# Mutations in a minibinder against a cyclic nucleotide-binding protein

The target was a cyclic nucleotide-binding domain-containing protein from Bacteroidota.

Target sequence: MPQTFATFFEKYCVLSKEAQSSLNTIATPLQLPKNEIILRQGQICRHIYWVIQGAARMYYYHDGKEVTNEFFFDRDVIADMQSLYAKKQSYFNIQLLEDCQLLAIKYSDLEKLYTQYHTIESAGRFIAIECFLEESERNRSFQMYTAKERYMRLLTQYPNILNRVSLGHIASYIGVSQIQLSRIRAQLVP

Starting binder sequence: MREEFERFFDEVKRFSESGDFDGIIKALEDFLDKYGDRSNEDPFSKRFFDQMEYLLEFLRRRRS

Computed backbone of the complex, before any changes:
């Protein structure tokens, strides 16, 4: 089956053919090169992007250093959800890590579909709750786990990440220097 | 406070697994009512409480 924007919602609900078609209709194809910034700190996030193929990260600067908050891969939705929901300036940049094939969706168009289709609205609620839970879990991980454990958990979540994302970005995600990451990786090799 | 966050997180997770959106709304309301005045104690607390308020607003608009 071809991958479409409706496929993301079908993880959460059963959609009629009409609801599927409506979701796919608001999605606009977009191809962008590696390193493109699709949301810049200070902008209001008004679009979501569904990844057909590619990778991205959400990051900010702390004391002149990059801190990666989130990675996005194939079939993920890219957005700063707080900025999107609150219509307020984002604290983050969103940068493509590969040449990407995306679907761009204006959030206001998706909101109209929430009013038309109970199943789309229900899926939207599950998605919002899951985004909240994932952010909460990441925040708690710094309190609960060592850096080595956080690295191992990242590899479990994304088994192919070392082929797609630089060690520098991974280090900035788990909150260590590249030297510390090198030491952690050495400890994991027998 | 950590224990309160952990109980809250577990409660939201359980309600999400059962599809009980009204339960999640109630849990958010109770937590914000009890602890919301602490949102400005530090930047991490403010961000977390802001996330909770936005989720609550999102769910209330779509309450069935």
């Amino acid at each position: 089956m071809p991958q479409t924007f409706a496929t993301f919602f079908e993880k959460y609900c059963v959609l009629s053919k009409e609801a599927q078609s409506s979701l796919n209709t608001i999605a606009t194809p977009l191809q962008l090169p590696k390193n493109e910034i699709i949301l810049r700190q200070g902008q209001i996030c008004r679009h979501i992007y569904w990844v057909i193929q590619g990778a991205a990260r959400m990051y900010y600067y702390h004391d002149g250093k990059e801190v990666t908050n989130e990675f996005f891969f194939d079939r993920d939705v890219i957005a700063d959800m707080q900025s999107l929901y609150a219509k307020k300036q984002s604290y983050f940049n969103i940068q493509l890590l590969e040449d990407c094939q995306l679907l761009a969706i204006k959030y206001s168009d998706l909101e109209k579909l929430y009013t038309q289709y109970h199943t789309i609205e229900s899926a939207g609620r599950f998605i919002a709750i899951e985004c909240f839970l994932e952010e909460s879990e990441r925040n708690r991980s710094f309190q609960m786990y060592t850096a080595k454990e956080r690295y191992m958990r990242l590899l479990t979540q994304y088994p192919n990440i070392l082929n797609r994302v630089s060690l520098g970005h991974i280090a900035s995600y788990i909150g260590v220097s590249q030297i510390q990451l090198s030491r952690i990786r050495a400890q994991l090799v027998p | 406070m950590r224990e309160e966050f952990e109980r809250f997180f577990d409660e939201v997770k359980r309600f999400s697994e059962s599809g009980d959106f009204d339960g999640i709304i109630k849990a958010l309301e109770d937590f914000l009512d009890k602890y919301g005045d602490r949102s400005n104690e530090d930047p991490f607390s403010k961000r977390f409480f802001d996330q909770m308020e936005y989720l609550l607003e999102f769910l209330r608009r779509r309450r069935s």

All structures and binding outcomes described here were computed predictions, not measurements.

## F9L and M52A

F9L and M52A yielded a binder predicted to grip the target more firmly than the starting design. In binder helix 1, F9 had lain against target L133, S136 and R140, whereas L9 kept S136 and reached F132. In helix 3, A52 met target F132 as M52 had. Binder R47 also gained a salt bridge to target E135. Smaller side chains may have fitted more closely around F132. This variant became the template, the best design so far and the base for further mutations.

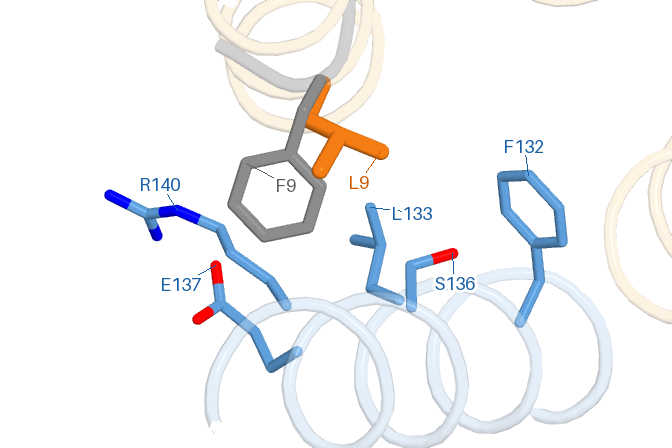
F9L near target F132, L133, S136 and R140, with the old side chain in gray, the new one in orange and target residues in blue. Each close-up shows one of several predicted models, with close polar atoms joined by dashes; only those that persist from model to model count as bonds in the text.

## K46R and R62L

Given K46R and R62L, the binder was expected to bind about as well as the template, which was retained. Neither side chain at helix 3 position 46 made steady target contact. Further along that helix, L62 kept the contacts of R62 with target Y114, E121 and R125 but lost the salt bridge to E111. The bridge from binder R47 to target E135 also disappeared, suggesting that neither charge pair was essential.

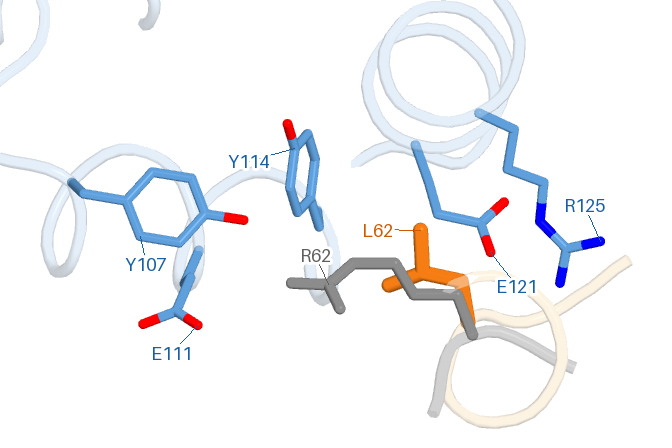
R62L near target E111, Y114, E121 and R125.

## E6Q, S16N and R47N

The E6Q, S16N and R47N variant was modelled as binding about as tightly as the template and was not adopted. Q6 in helix 1 and N47 in helix 3 gave up salt bridges to target R140 and E135, respectively, leaving only faint contacts. N16 in helix 1 rested against target F126 and I129, which the shorter serine had only grazed. Gains and losses may have cancelled.

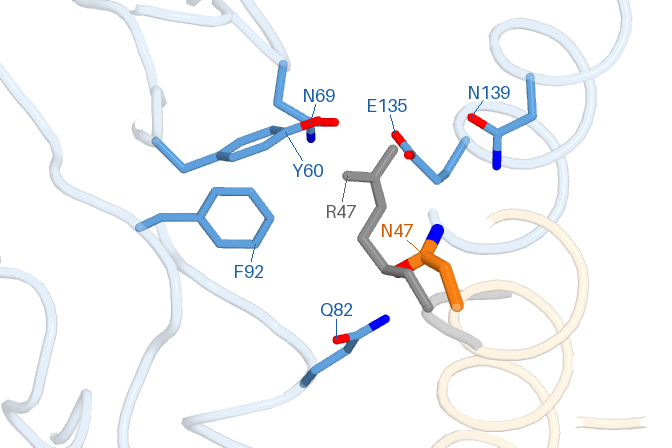
R47N near target Q82, E135 and N139.

## F8M and R47T

F8M and R47T yielded a weaker predicted grip, so the template stood. M8 in helix 1 still touched target F132, while T47 lost the bridge to target E135 and only brushed N139. Because that bridge had been lost before without a net penalty, the missing aromatic ring at position 8 was a plausible cause, though an untested one.

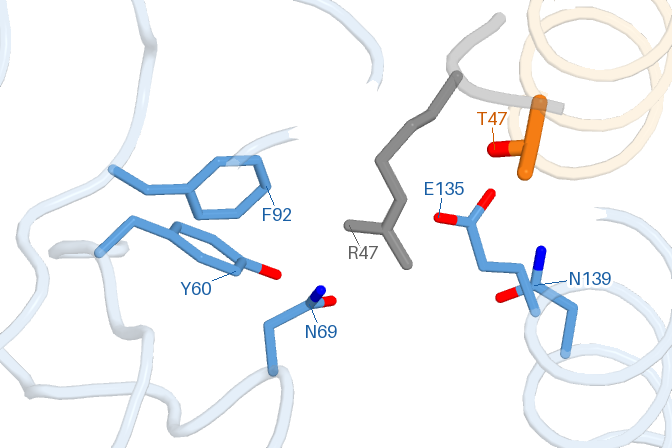
R47T near target E135 and N139.

## L9M, F21E and F44H

With L9M, F21E and F44H, predicted binding was little changed, and the template was kept. M9 exchanged target F132 for L133. In helix 2, F21 had covered target R125, F126 and I129, whereas E21 kept only R125, now with a salt bridge. H44 in helix 3 skimmed target N139 and Q143, where F44 had made no steady contact. The new bridge and a contact between binder F48 and target S136 may have offset the lost nonpolar packing.

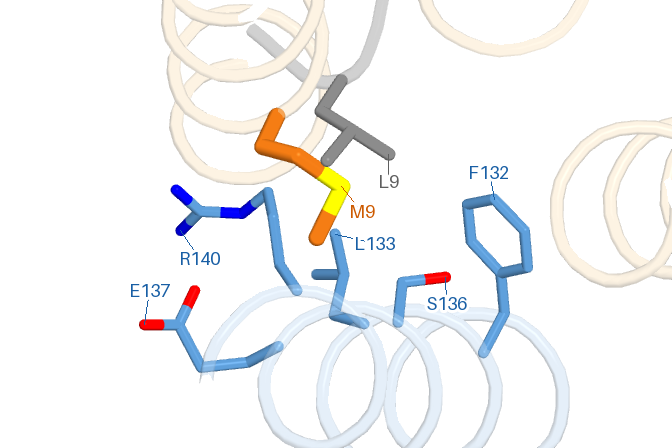
L9M near target F132, L133 and S136.

## S16N and R62H

The S16N and R62H variant was predicted to bind far more tightly and became the template. N16 again settled against target F126 and I129. H62 gave up the bridge to target E111, kept the contacts with Y114, E121 and R125, and added a hydrogen bond to E121. Binder F58 also reached target Y114. S16N had earlier been part of a neutral variant, which pointed toward the compact, hydrogen-bonding histidine, although neither mutation was tested alone.

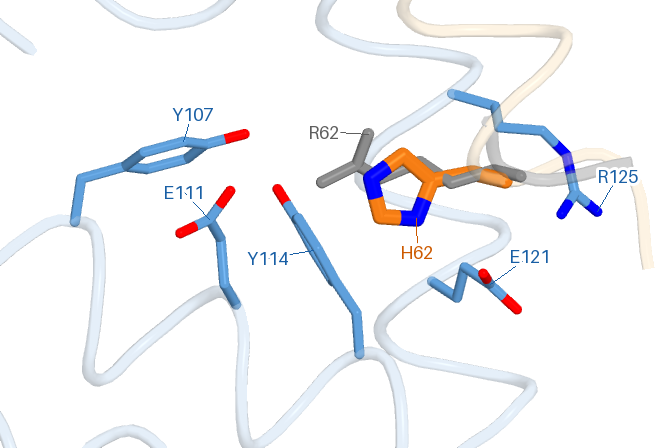
R62H near target E111, Y114, E121 and R125.

## K13N, R47S and R61M

K13N, R47S and R61M yielded a binder expected to hold the target less firmly, and they were discarded. N13 in helix 1 kept contact with target L133 and removed a positive charge near R140. Positions 47 and 61 in helix 3 touched the target only lightly before and after, and binder Y54 lost target K88. These small shifts did not clearly explain the decline.

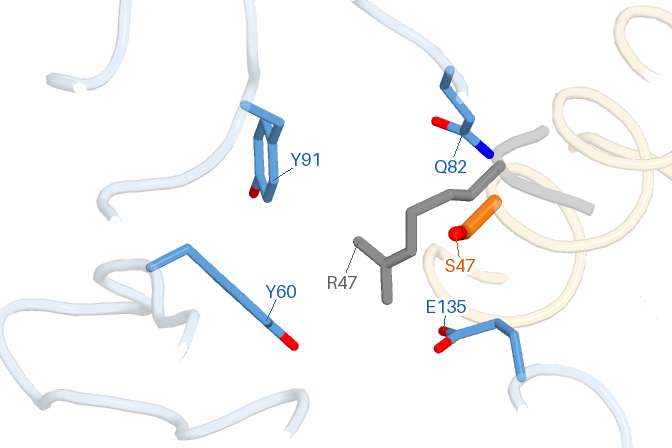
R47S near target Y60 and Q82.

## D42S and Q51K

Given D42S and Q51K, the binder was predicted to bind worse, so the template remained. Loop position 42 made no steady target contact in either form. In helix 3, Q51 had lain against target Q82, F132 and E135, but K51 retained only E135, and binder L9 also lost F132. Reduced coverage of that aromatic ring may have outweighed placing a positive charge beside E135.

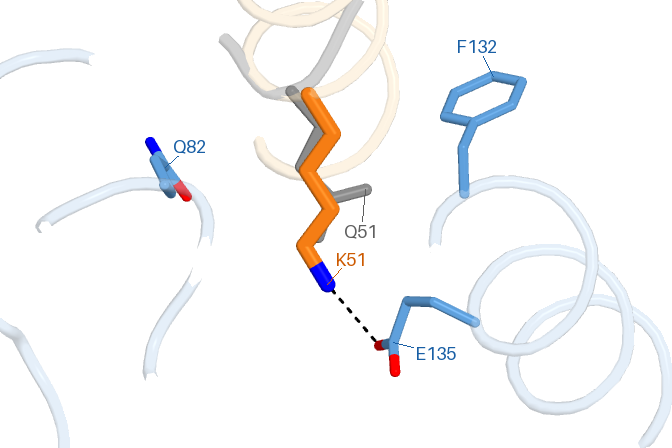
Q51K near target Q82, F132 and E135.

## E6D, R47Y and F58V

The E6D, R47Y and F58V variant was modelled as binding far less tightly and was dropped. D6 preserved the bridge to target R140, and Y47 gained contact with target E135. In helix 3, however, F58 had spanned target Y85, Y114, G124, R125 and A128, and V58 reached only Y85. Binder L9 again lost target F132. Valine was probably too small to fill the site, and a new bridge from binder K13 to target E137 did not compensate.

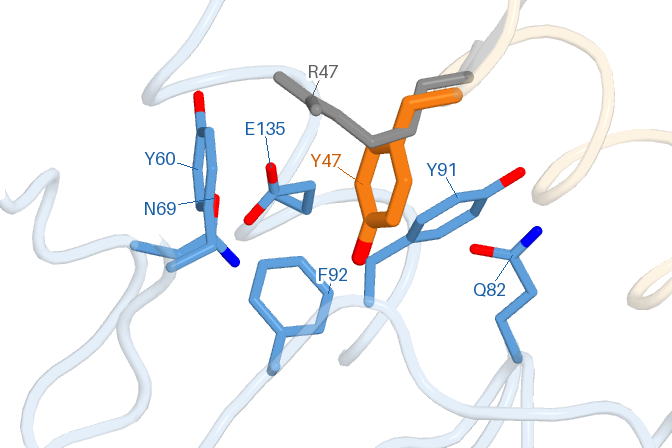
R47Y near target Y60, Q82 and E135.

## F8H, R47L and L59E

F8H, R47L and L59E yielded a far weaker predicted grip and were not carried forward. H8 lost steady contact with the target, including F132, while L47 found target Q82 and Y91. In helix 3, L59 had met target R125 and I129, whereas E59 formed a salt bridge to R125 but left I129. The polar replacements at positions 8 and 59 likely uncovered hydrophobic surface that the bridge could not make up for.

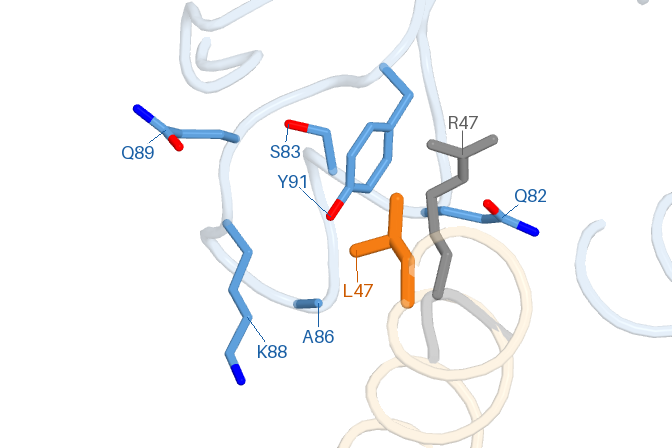
R47L near target Q82 and Y91, with the old binder laid onto the new pose.

## F21E and Y54Q

With F21E and Y54Q, the binder was expected to bind far worse, leaving the template in place. E21 again traded target F126 and I129 for a bridge to R125. Q54 in helix 3 kept target Q82 and A86 but lost the tyrosine's contact with K88, and binder F44 left target N139. F21E had been tolerated earlier, so the cost may have come from the polar Q54 or from removing both aromatic rings together.

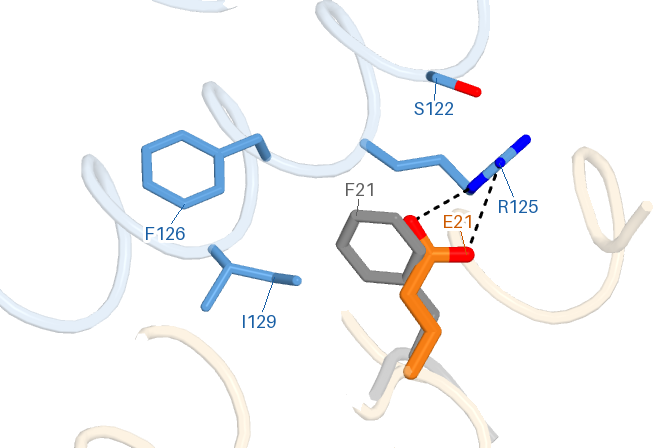
F21E near target R125, F126 and I129.

## K13E, D50E and L55F

The K13E, D50E and L55F variant was predicted to bind far less tightly and was set aside. E13 largely withdrew from target L133, and E50 in helix 3 lost the aspartate's hydrogen bond to target Y91. F55, also in helix 3, met target A128, I129 and F132 as leucine had. Binder L9 and Q51 both lost F132, although L28 gained it, so the bulkier ring may have displaced its neighbours.

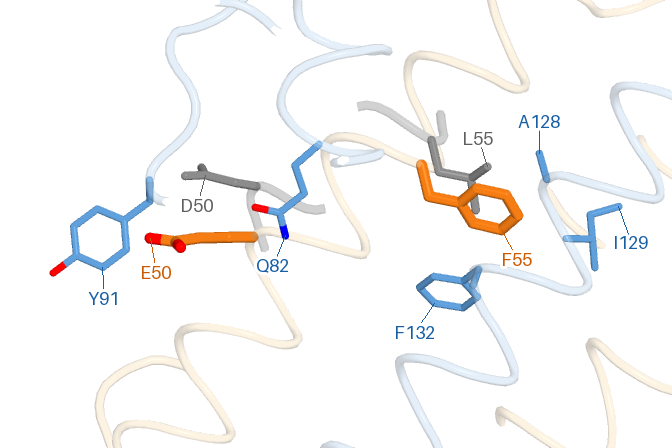
L55F and D50E near target Q82, Y91, A128, I129 and F132.

## R2E, E6Q and Y54I

R2E, E6Q and Y54I yielded a binder predicted to grip more firmly, and it became the template. In helix 1, R2 had made no steady contact, but E2 formed a salt bridge to target R140, while Q6 replaced its predecessor's bridge to R140 with a hydrogen bond. I54 kept target Q82 and A86 and exchanged K88 for Y85. Both the paired polar contacts and the nonpolar fit against Y85 could have contributed.

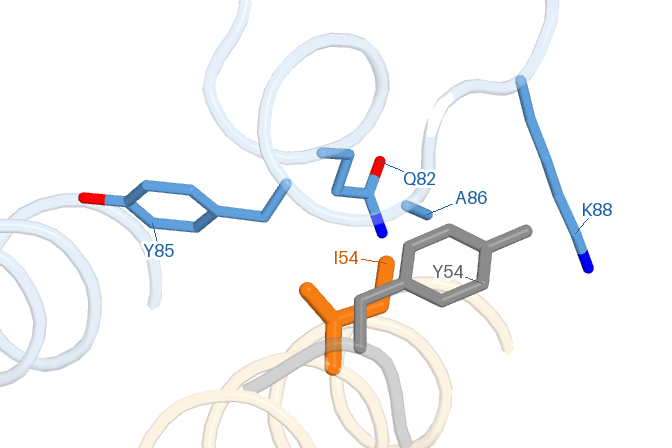
Y54I near target Q82, Y85, A86 and K88.

## F5Q, F44W and L55F

Given F5Q, F44W and L55F, the binder was expected to bind worse, and the template stayed. Helix 1 position 5 remained at the fringe of target R140. W44 extended the phenylalanine's contact with target F142 to N139 and Q143, and F55 again kept the partners of leucine. The contacts did not explain the loss, though L55F was shared with an earlier variant of weaker predicted binding.

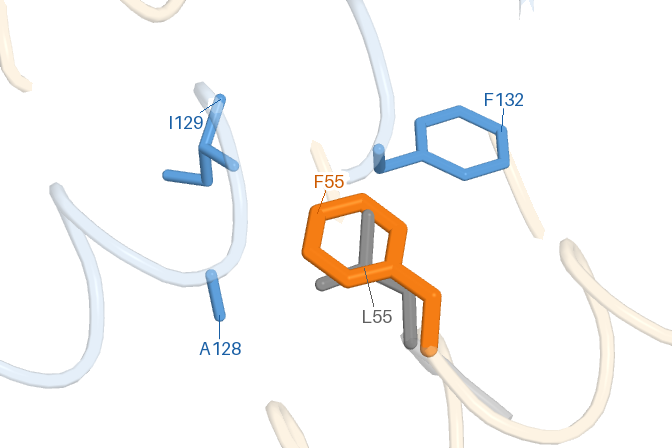
L55F near target A128, I129 and F132.

## F44Y and Q51K

The F44Y and Q51K variant was modelled as binding about as tightly as the template and did not replace it. Y44 shifted from target F142 to N139. K51 lost the glutamine's hydrogen bonds to target E135 and N139 but lay against Q82, F132 and E135. Keeping Q82 and F132 this time may explain why lysine was tolerated.

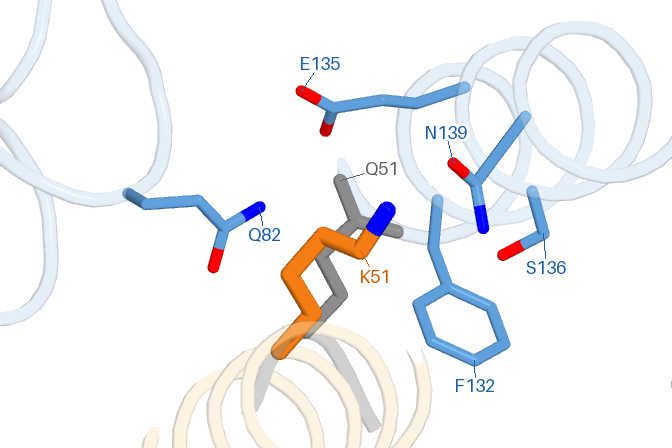
Q51K near target Q82, F132, E135 and N139.

## E2Y, Q51Y and F58M

E2Y, Q51Y and F58M yielded a weaker predicted grip and were not kept. Y2 replaced the bridge to target R140 with packing and a backbone hydrogen bond. Y51 touched target Q82, F132 and E135 without the glutamine's hydrogen bonds. M58 retained only target A128, while binder L9 lost target F132 and binder H62 lost its backbone hydrogen bond to target R125. As with valine, the shrunken footprint at position 58 was a likely contributor.

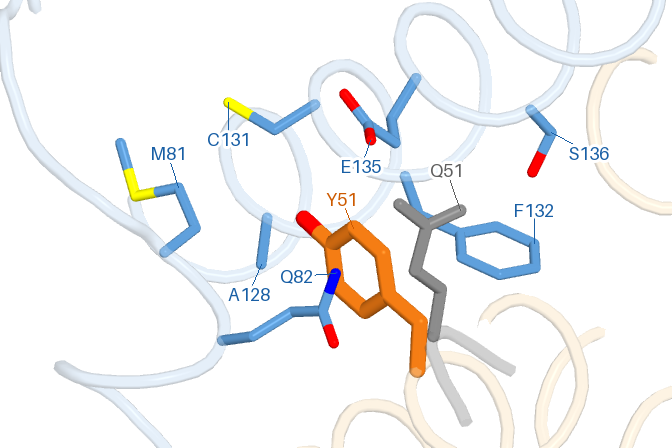
Q51Y near target Q82, F132 and E135.

## Final design and interface requirements

The best design carried R2E, E6Q, F9L, S16N, M52A, Y54I and R62H. It had a confidently modelled interface and was predicted to bind far better than the starting design.

Final binder sequence: MEEEFQRFLDEVKRFNESGDFDGIIKALEDFLDKYGDRSNEDPFSKRFFDQAEILLEFLRRHRS

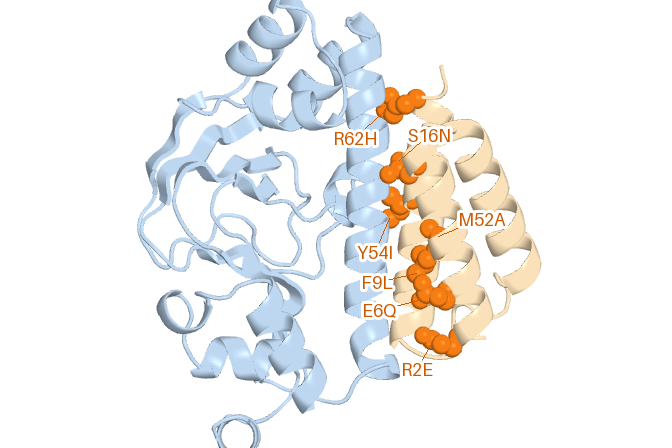
The final complex, with the target in pale blue, the binder in pale orange and side chains that differ from the start as orange spheres.

The predictions favored close nonpolar coverage of the target helix bearing F126, A128, I129, F132 and L133. Binder F8, L9, F48, A52 and L55 surrounded target F132, while V12, F21, I24 and L59 covered the adjoining surface. The preferred sizes varied, with leucine at 9 and 55, alanine at 52, isoleucine at 54 against target Y85, and a full phenylalanine ring at 58.

At the edges, the predictions favored glutamate at binder position 2 and glutamine at 6 facing target R140, asparagine at 16 near target F126 and E130, glutamine at 51 bonding to target E135 and N139, and histidine at 62 bonding to target E121. No replacement for binder R47 appeared in an improved variant.

Because mutations were always tested in groups, the cautions remained inferences. The predictions disfavored replacing F8 or F58, enlarging L55 and making position 54 polar. Trading the hydrophobic contacts of F21 or L59 for a salt bridge to target R125 was at best part of a neutral variant.